Variants of a minibinder against a Thermoplasmata PUA domain-containing protein

A lone cysteine, set on a strand, marks the site addressed here on a PUA domain-containing protein from Thermoplasmata. The rest of the site mixes hydrophobic and charged side chains from strands, helices and loops. The binder is a 90-residue minibinder that meets this surface mainly with its third and fourth helices.

Target sequence, possibly a single domain of the protein: MFKKLKEDDLICRFVIDGNDNKIGESIALDGDILIVKSKNKFLGIPLKHVEDVGKALKVKGLINYDKAEEMGKEWYRRNGGLQVGDSG

Starting binder sequence: SREAAEEAEIRSEQKGFSEGEIRFVEEAAAFFHRKYPALTEFRVRIVVFRLYAMYVLEEGASREEYLRIADDHLSVIGTVAARRARLAAQ

Folding the sequences together gives this model.
Amino acid sequence: MFKKLKEDDLICRFVIDGNDNKIGESIALDGDILIVKSKNKFLGIPLKHVEDVGKALKVKGLINYDKAEEMGKEWYRRNGGLQVGDSG
Amino acid sequence: SREAAEEAEIRSEQKGFSEGEIRFVEEAAAFFHRKYPALTEFRVRIVVFRLYAMYVLEEGASREEYLRIADDHLSVIGTVAARRARLAAQ
Repeated sequence: MFKKLKEDDLICRFVIDGNDNKIGESIALDGDILIVKSKNKFLGIPLKHVEDVGKALKVKGLINYDKAEEMGKEWYRRNGGLQVGDSG
Repeated sequence: SREAAEEAEIRSEQKGFSEGEIRFVEEAAAFFHRKYPALTEFRVRIVVFRLYAMYVLEEGASREEYLRIADDHLSVIGTVAARRARLAAQ
């Protein structure tokens, strides 16, 4: 099942929590971590907690938001390219 | 084929769009694909149609606001894709 979740099926989807509250929008997959853009921050959420419920991606279980934010910031630092100098 | 499946997904994302909206978003897709060439045409098209449905159709954002939102999302996605392409070439 998890091997069938393509990045193209998982990006730019609304992401909701277990109470159907909107968390943000998915924008990338980094290994088995879903990257979610939540207004002015990035959250990293393990895919094993994510279920495609059709209209949205639902995160099952309790989300540790402090950890998710740190993973999102670290992902952006590694992959955004802005940490390697400010020349441009 | 893979192209046929990709086009079917785009057509599914277009559900509820007027012909004028489809033309507008297709033009935006072409513009953003030129701006972010590390992304495939399919990736750009799926993102821009999804964002239009999410922000314009559902939340009532203006087209100008939508273009800023799309640029912001694609700039991050495209930066990641470009970095991965550079690293793979090394």

All structures and effects on binding come from a prediction model, so they are presumably fair guesses, but none is a measurement. Each trial is made from, and compared with, the baseline, meaning the best design up to that point.

Trial 1 makes the change R84Q in helix 4, where the arginine only grazes target L29 and N79. The calculation is indifferent, and the starting design remains the baseline. Q84 has no lasting contact with the target, and binder V47 slips off target C12. The arginine's charge seems to contribute little at this edge of the interface.

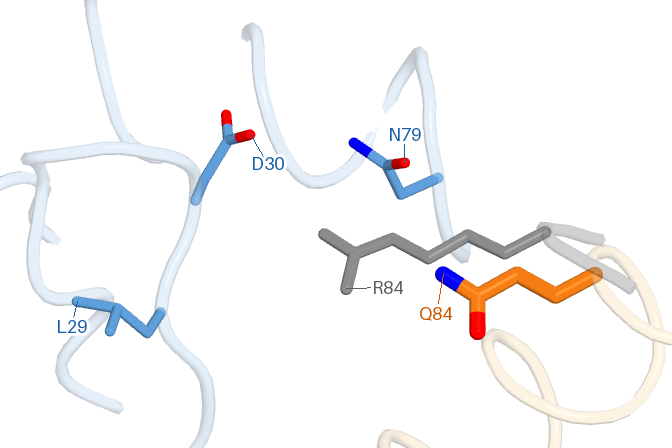
R84Q near target L29, D30 and N79, with the old side chain in gray, the new one in orange and target residues in blue. Each close-up shows one of several predicted models, with close polar atoms joined by dashes; the description keeps to bonds found in a majority of the models.

Trial 2 combines V47L and M54Y in helix 3. V47 rests on target C12, while M54 lies across target R13, F14 and E25. The pair is disfavored by the calculation and is dropped. The variant cannot be placed reliably on the target, so there are no new contacts to read. Both replacements are larger and may crowd the strands, though neither can be blamed individually.

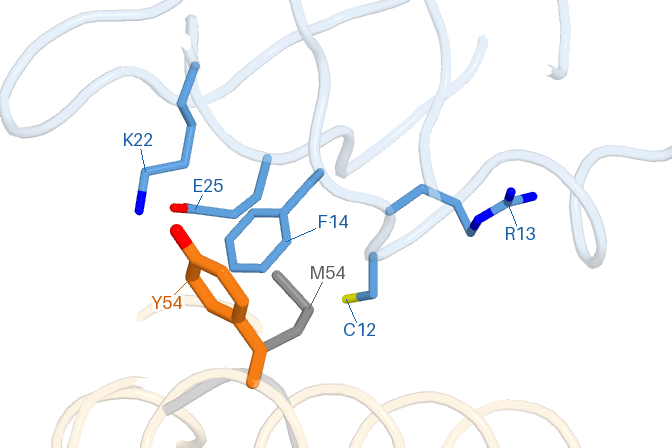
M54Y, overlaid on the baseline pose, with target C12, R13, F14, K22 and E25.

Trial 3, Y55F, removes the hydroxyl from a helix 3 tyrosine that lies against target E25 and hydrogen bonds to it. The calculation strongly disfavors this change and yields no trustworthy arrangement of the complex. Since the ring is retained, the likely cause is the loss of the bond between hydroxyl and carboxylate. Y55 stays.

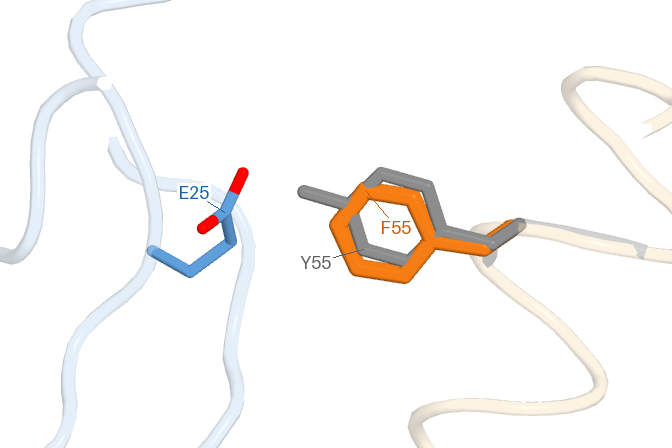
Y55F, overlaid on the baseline pose, beside target E25.

Trial 4 pairs L51W in helix 3 with T79S in helix 4. The leucine touches target C12, and the threonine sits against G80 in a target loop. This variant is disfavored and set aside, and its position on the target is uncertain. An indole may be too large for the space beside the cysteine, but the loss of the threonine's methyl group could also matter.

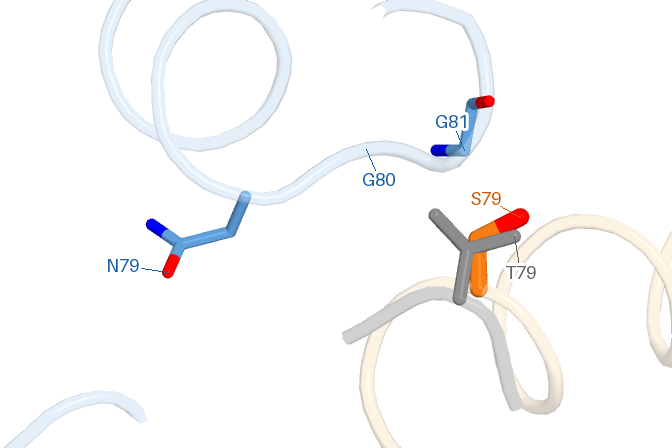
T79S with target N79, G80 and G81.

Trial 5 brings together A53S and T79R. A53, in helix 3, has no regular partner on the target, and T79 leans on target G80. The result is about level with the baseline, and neither change is kept. S53 still makes no persistent contact, while R79 hydrogen bonds to target Y76. One modest interaction may simply have replaced another.

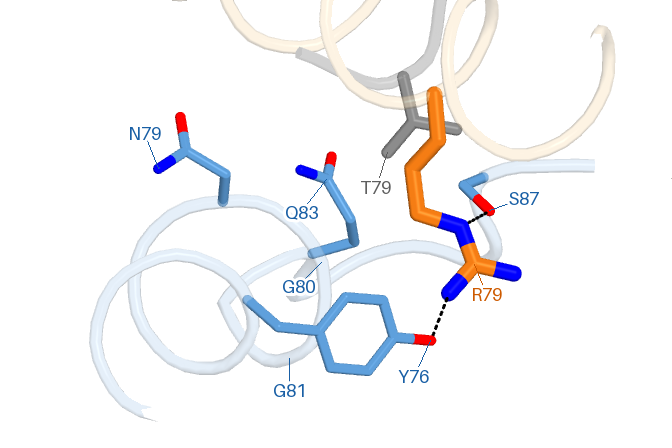
T79R among target residues including Y76, N79, G80 and G81.

Trial 6 is V80N, at a helix 4 valine nestled against target W75 and N79. The calculation disfavors it, so the valine remains. No dependable pose emerges. A plausible reading is that the tryptophan is best met by a compact nonpolar group, whereas an amide would have to shed water without finding good hydrogen bonds in return.

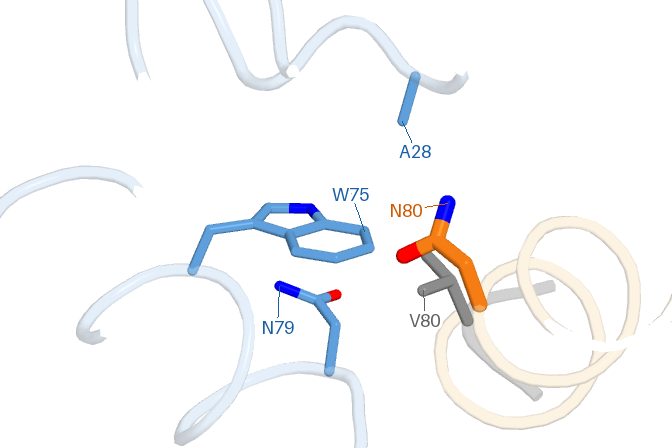
V80N with target A28, W75 and N79.

Trial 7 changes helix 4 with I77M and R83H. I77 only just reaches target I27. R83 hydrogen bonds to the backbone of target R78 and lies along that residue and N79. The pair is strongly favored by the calculation and becomes the baseline. M77 now settles against target I27, and H83 keeps the backbone bond while contacting target N79 and G80. The flexible methionine may reach the strand more easily than a branched isoleucine, and histidine may make the same bond as arginine with less side chain to immobilize. The trial cannot divide the credit between them.

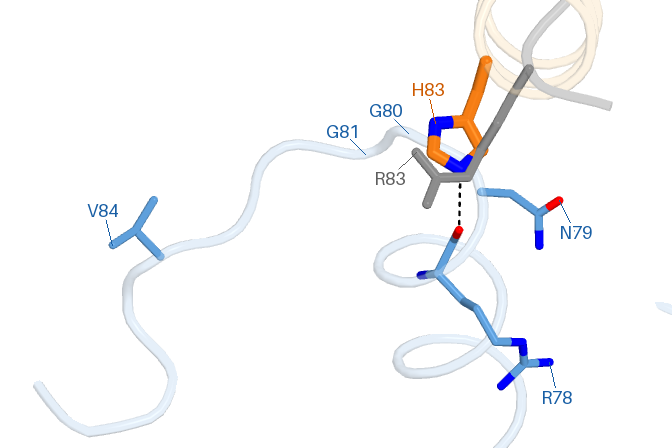
R83H with target R78, N79, G80, G81 and V84.

Trial 8 makes the change R50H in helix 3. The arginine hydrogen bonds to the target backbone at D8 and I11 and also rests on target C12. Histidine is strongly disfavored here, and the model finds no convincing placement for the variant. The shorter side chain probably cannot span the backbone carbonyls that a guanidinium group reaches.

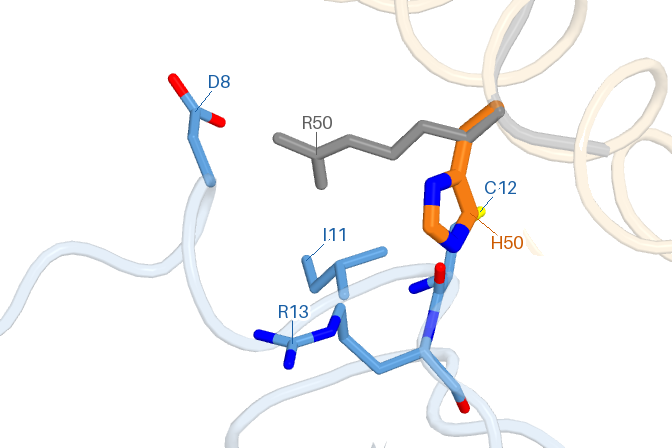
R50H, overlaid on the baseline pose, with target D8, I11, C12 and R13.

Trial 9 combines I69K and M77Q in helix 4. I69 has no consistent target contact, and M77 touches target I27. The calculation shows no real preference, so the baseline stands. K69 likewise finds no steady partner, Q77 hydrogen bonds to the backbone of target I27, and binder H73 gains contact with target C12 and I27. This suggests that a long, flexible side chain at position 77 can serve through either packing or a polar bond.

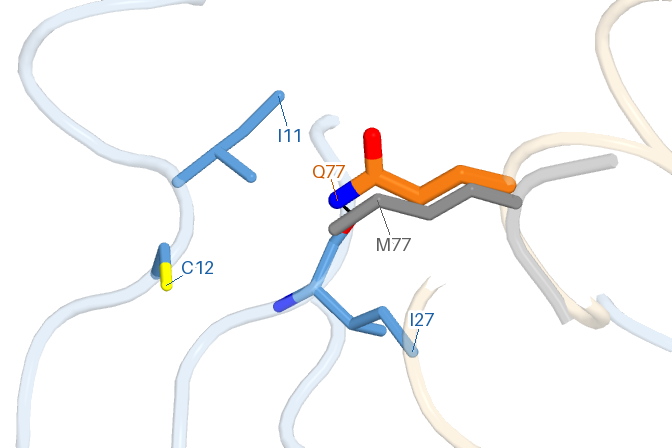
M77Q with target I11, C12 and I27.

Trial 10, R50L, replaces the arginine that bonds to the backbone of target D8 and I11 and touches C12. The calculation disfavors leucine by a wide margin, leaving the pose unresolved. Leucine could in principle pack against the cysteine, but its side chain donates no hydrogen bonds, which points to the backbone bonds as the arginine's main contribution.

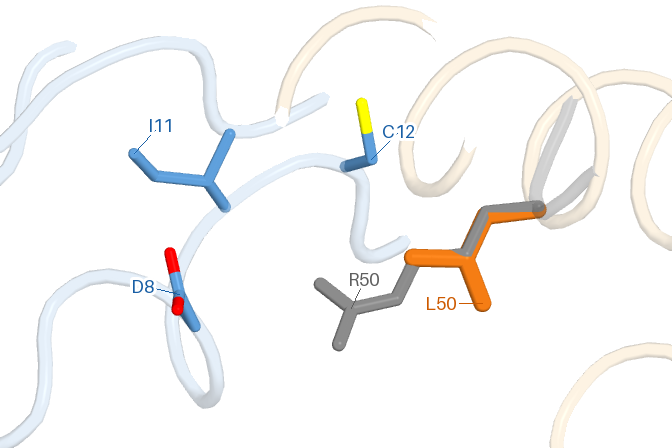
R50L, overlaid on the baseline pose, with target D8, I11 and C12.

Trial 11 is V76L, at a helix 4 valine seated among target I27, F42 and W75. It is strongly disfavored and is not kept. L76 still touches target I27 and F42 but loses W75, and binder T79 comes away from target G80. The hydrophobic hollow appears to be sized for valine, so that a longer side chain may nudge the helix out of position.

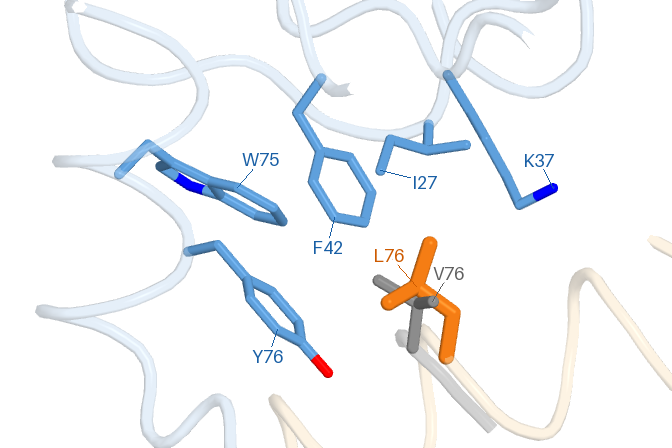
V76L with target I27, K37, F42, W75 and Y76.

Trial 12 applies R84L to an arginine that now only brushes target N79. The change is disfavored by the calculation, and R84 remains. Leucine makes the same marginal contact, so the contacts do not explain the result. Given that glutamine is tolerated in the starting design, this peripheral position may simply suit a polar residue.

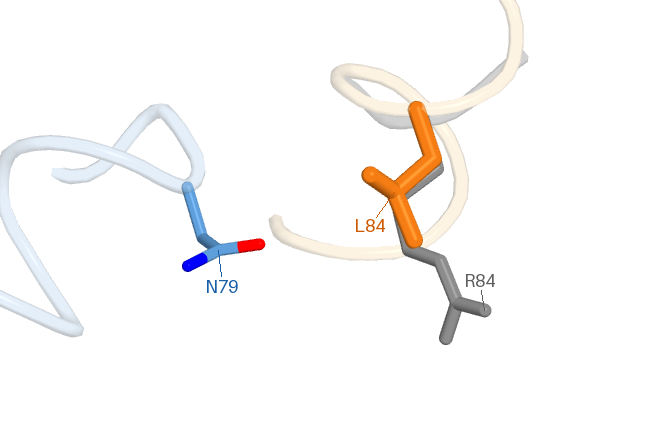
R84L beside target N79.

Trial 13 makes the change V47W, where the helix 3 valine touches target C12. The calculation disfavors the tryptophan, and it is dropped. W47 reaches target C12 and I27, binder M54 gains contact with target E25, and binder H73 bonds to target E25 and touches K37. Binder E9 also moves away from the like-charged target D9. Against these apparent gains, binder V76 loses target W75. The bulky ring may shift the binder off its preferred seat, a reminder that additional contacts need not improve predicted binding.

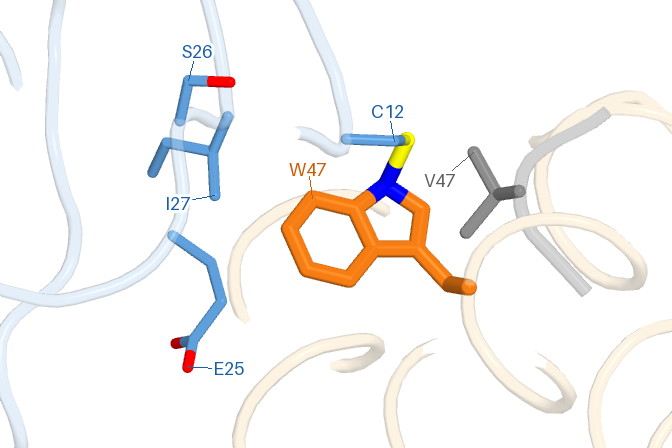
V47W with target C12, E25, S26 and I27.

Trial 14, R50D, reverses the charge of the residue that lies on target C12 and bonds to the backbone of D8 and I11. Aspartate is heavily disfavored, and no credible pose results. It is short, cannot donate to backbone carbonyls, and may be repelled by target D8. Together, the histidine, leucine and aspartate variants suggest that this position needs both the reach and the donor groups of arginine.

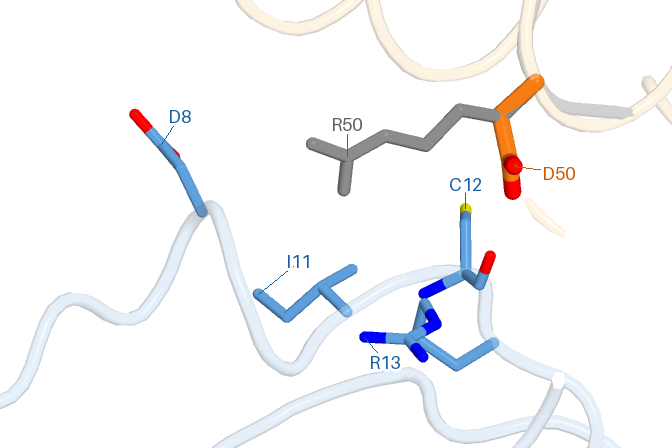
R50D, overlaid on the baseline pose, with target D8, I11, C12 and R13.

Trial 15 is T79H, at the threonine lying against target G80. The calculation disfavors it, and the threonine stays. H79 keeps that contact and adds a hydrogen bond to the glycine's backbone, while binder Y55 loses its packing against target E25. Fitting the ring against the loop may cost more across the interface than it gains locally. Size alone is an unlikely explanation, since arginine is tolerated here in trial 5.

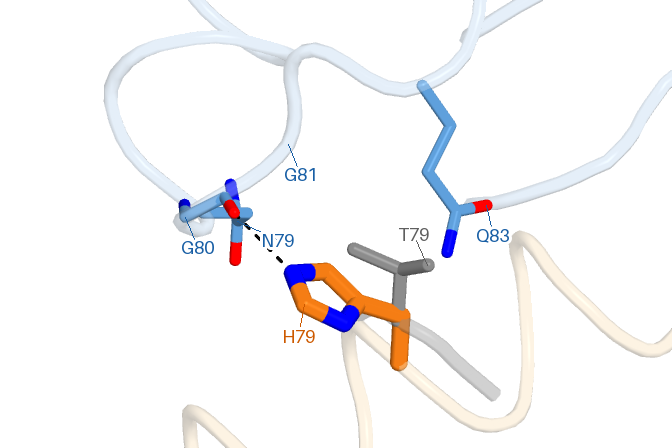
T79H with target N79, G80, G81 and Q83.

Trial 16 makes the change E59L in helix 3. The glutamate lies against target F14 and forms a salt bridge with target K22. Leucine is favored by the calculation and is carried into the baseline. The salt bridge is gone, L59 keeps the contact with target F14, and binder H73 gains a hydrogen bond to target E25. A nonpolar side chain is probably a better neighbor for the phenyl ring, and salt bridges open to water often contribute little.

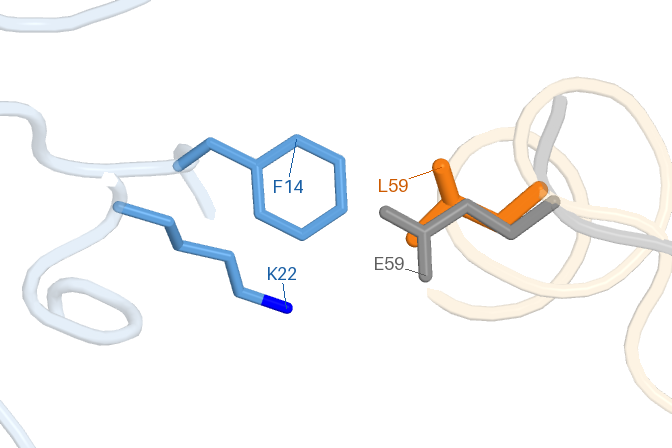
E59L with target F14 and K22.

Trial 17, V80L, lengthens the side chain that meets target W75 and N79. The calculation strongly disfavors the variant, leaving the baseline as it is. L80 touches the same residues, but binder H73 loses its bond to target E25 and binder T79 parts from target G80. The extra bulk may prop helix 4 away from the surface. Taken with V80N, this suggests a position that needs to be both small and nonpolar.

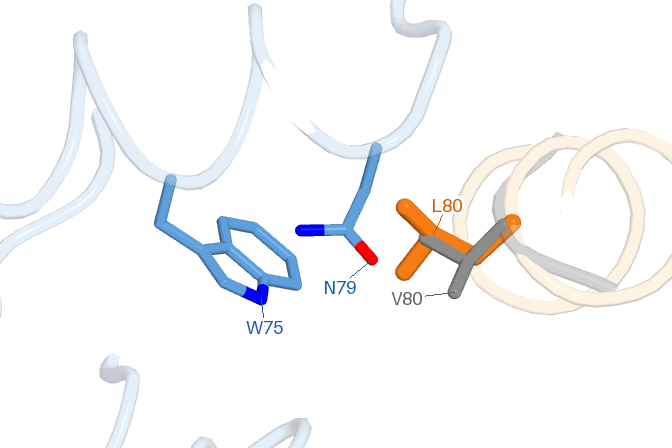
V80L with target W75 and N79.

Trial 18 is H73F, at a helix 4 histidine that touches target E25 and hydrogen bonds to it. The change is favored, and the variant becomes the baseline. F73 gives up the bond and lies over target C12, S26 and I27. Binder V76 adds a contact with target K37, while binder V47 loses target C12. Covering this largely nonpolar stretch of the strands seems to be worth more than the histidine's bond, perhaps because binder Y55 already supplies a donor to the glutamate.

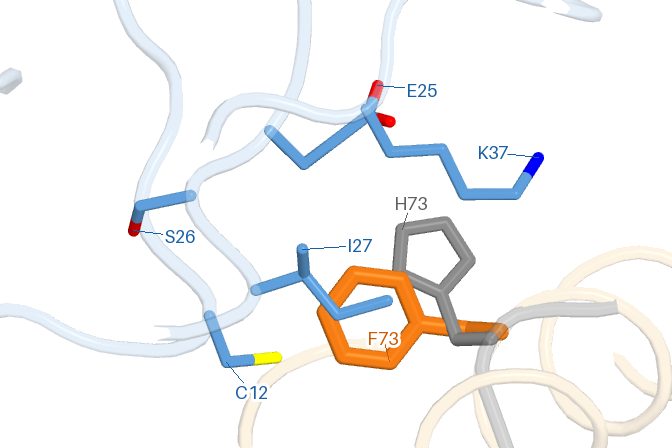
H73F with target C12, E25, S26, I27 and K37.

The best design of the series carries E59L, H73F, M77 from the change I77M, and R83H. The calculation strongly favors it over the starting design and models its interface with confidence.

Final binder sequence: SREAAEEAEIRSEQKGFSEGEIRFVEEAAAFFHRKYPALTEFRVRIVVFRLYAMYVLELGASREEYLRIADDFLSVMGTVAAHRARLAAQ

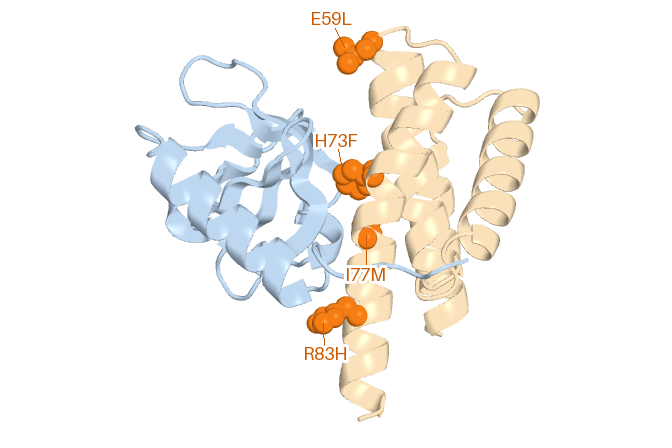
The whole final complex, with the target in pale blue, the binder in pale orange and the side chains that differ from the start as orange spheres.

The predictions favor a binder with precise polar anchors on helix 3. These are an arginine at position 50, bonding to the backbone of target D8 and I11, and a tyrosine at 55, whose hydroxyl meets target E25 and, in the final model, K22. Every replacement tried at either position is strongly disfavored. Salt bridges from binder R43 to target D8 and from binder D72 to target K37 accompany them, although no trial tests their value.

Around these anchors, the predictions favor well-fitted nonpolar side chains: leucine at 59 against target F14, phenylalanine at 73 over target C12 and I27, and compact valines at 76 and 80 against target W75. Binder L51 and M54 also cover the cysteine. Methionine at 77 and histidine at 83 are favored as a pair, with glutamine apparently acceptable at 77. The changes to avoid, by the same predictions, are leucine at 76 or 80, asparagine at 80, tryptophan at 47, histidine at 79 and leucine at the peripheral position 84. Large aromatics at 51 and 54 are also suspect, though each is tried only alongside another change.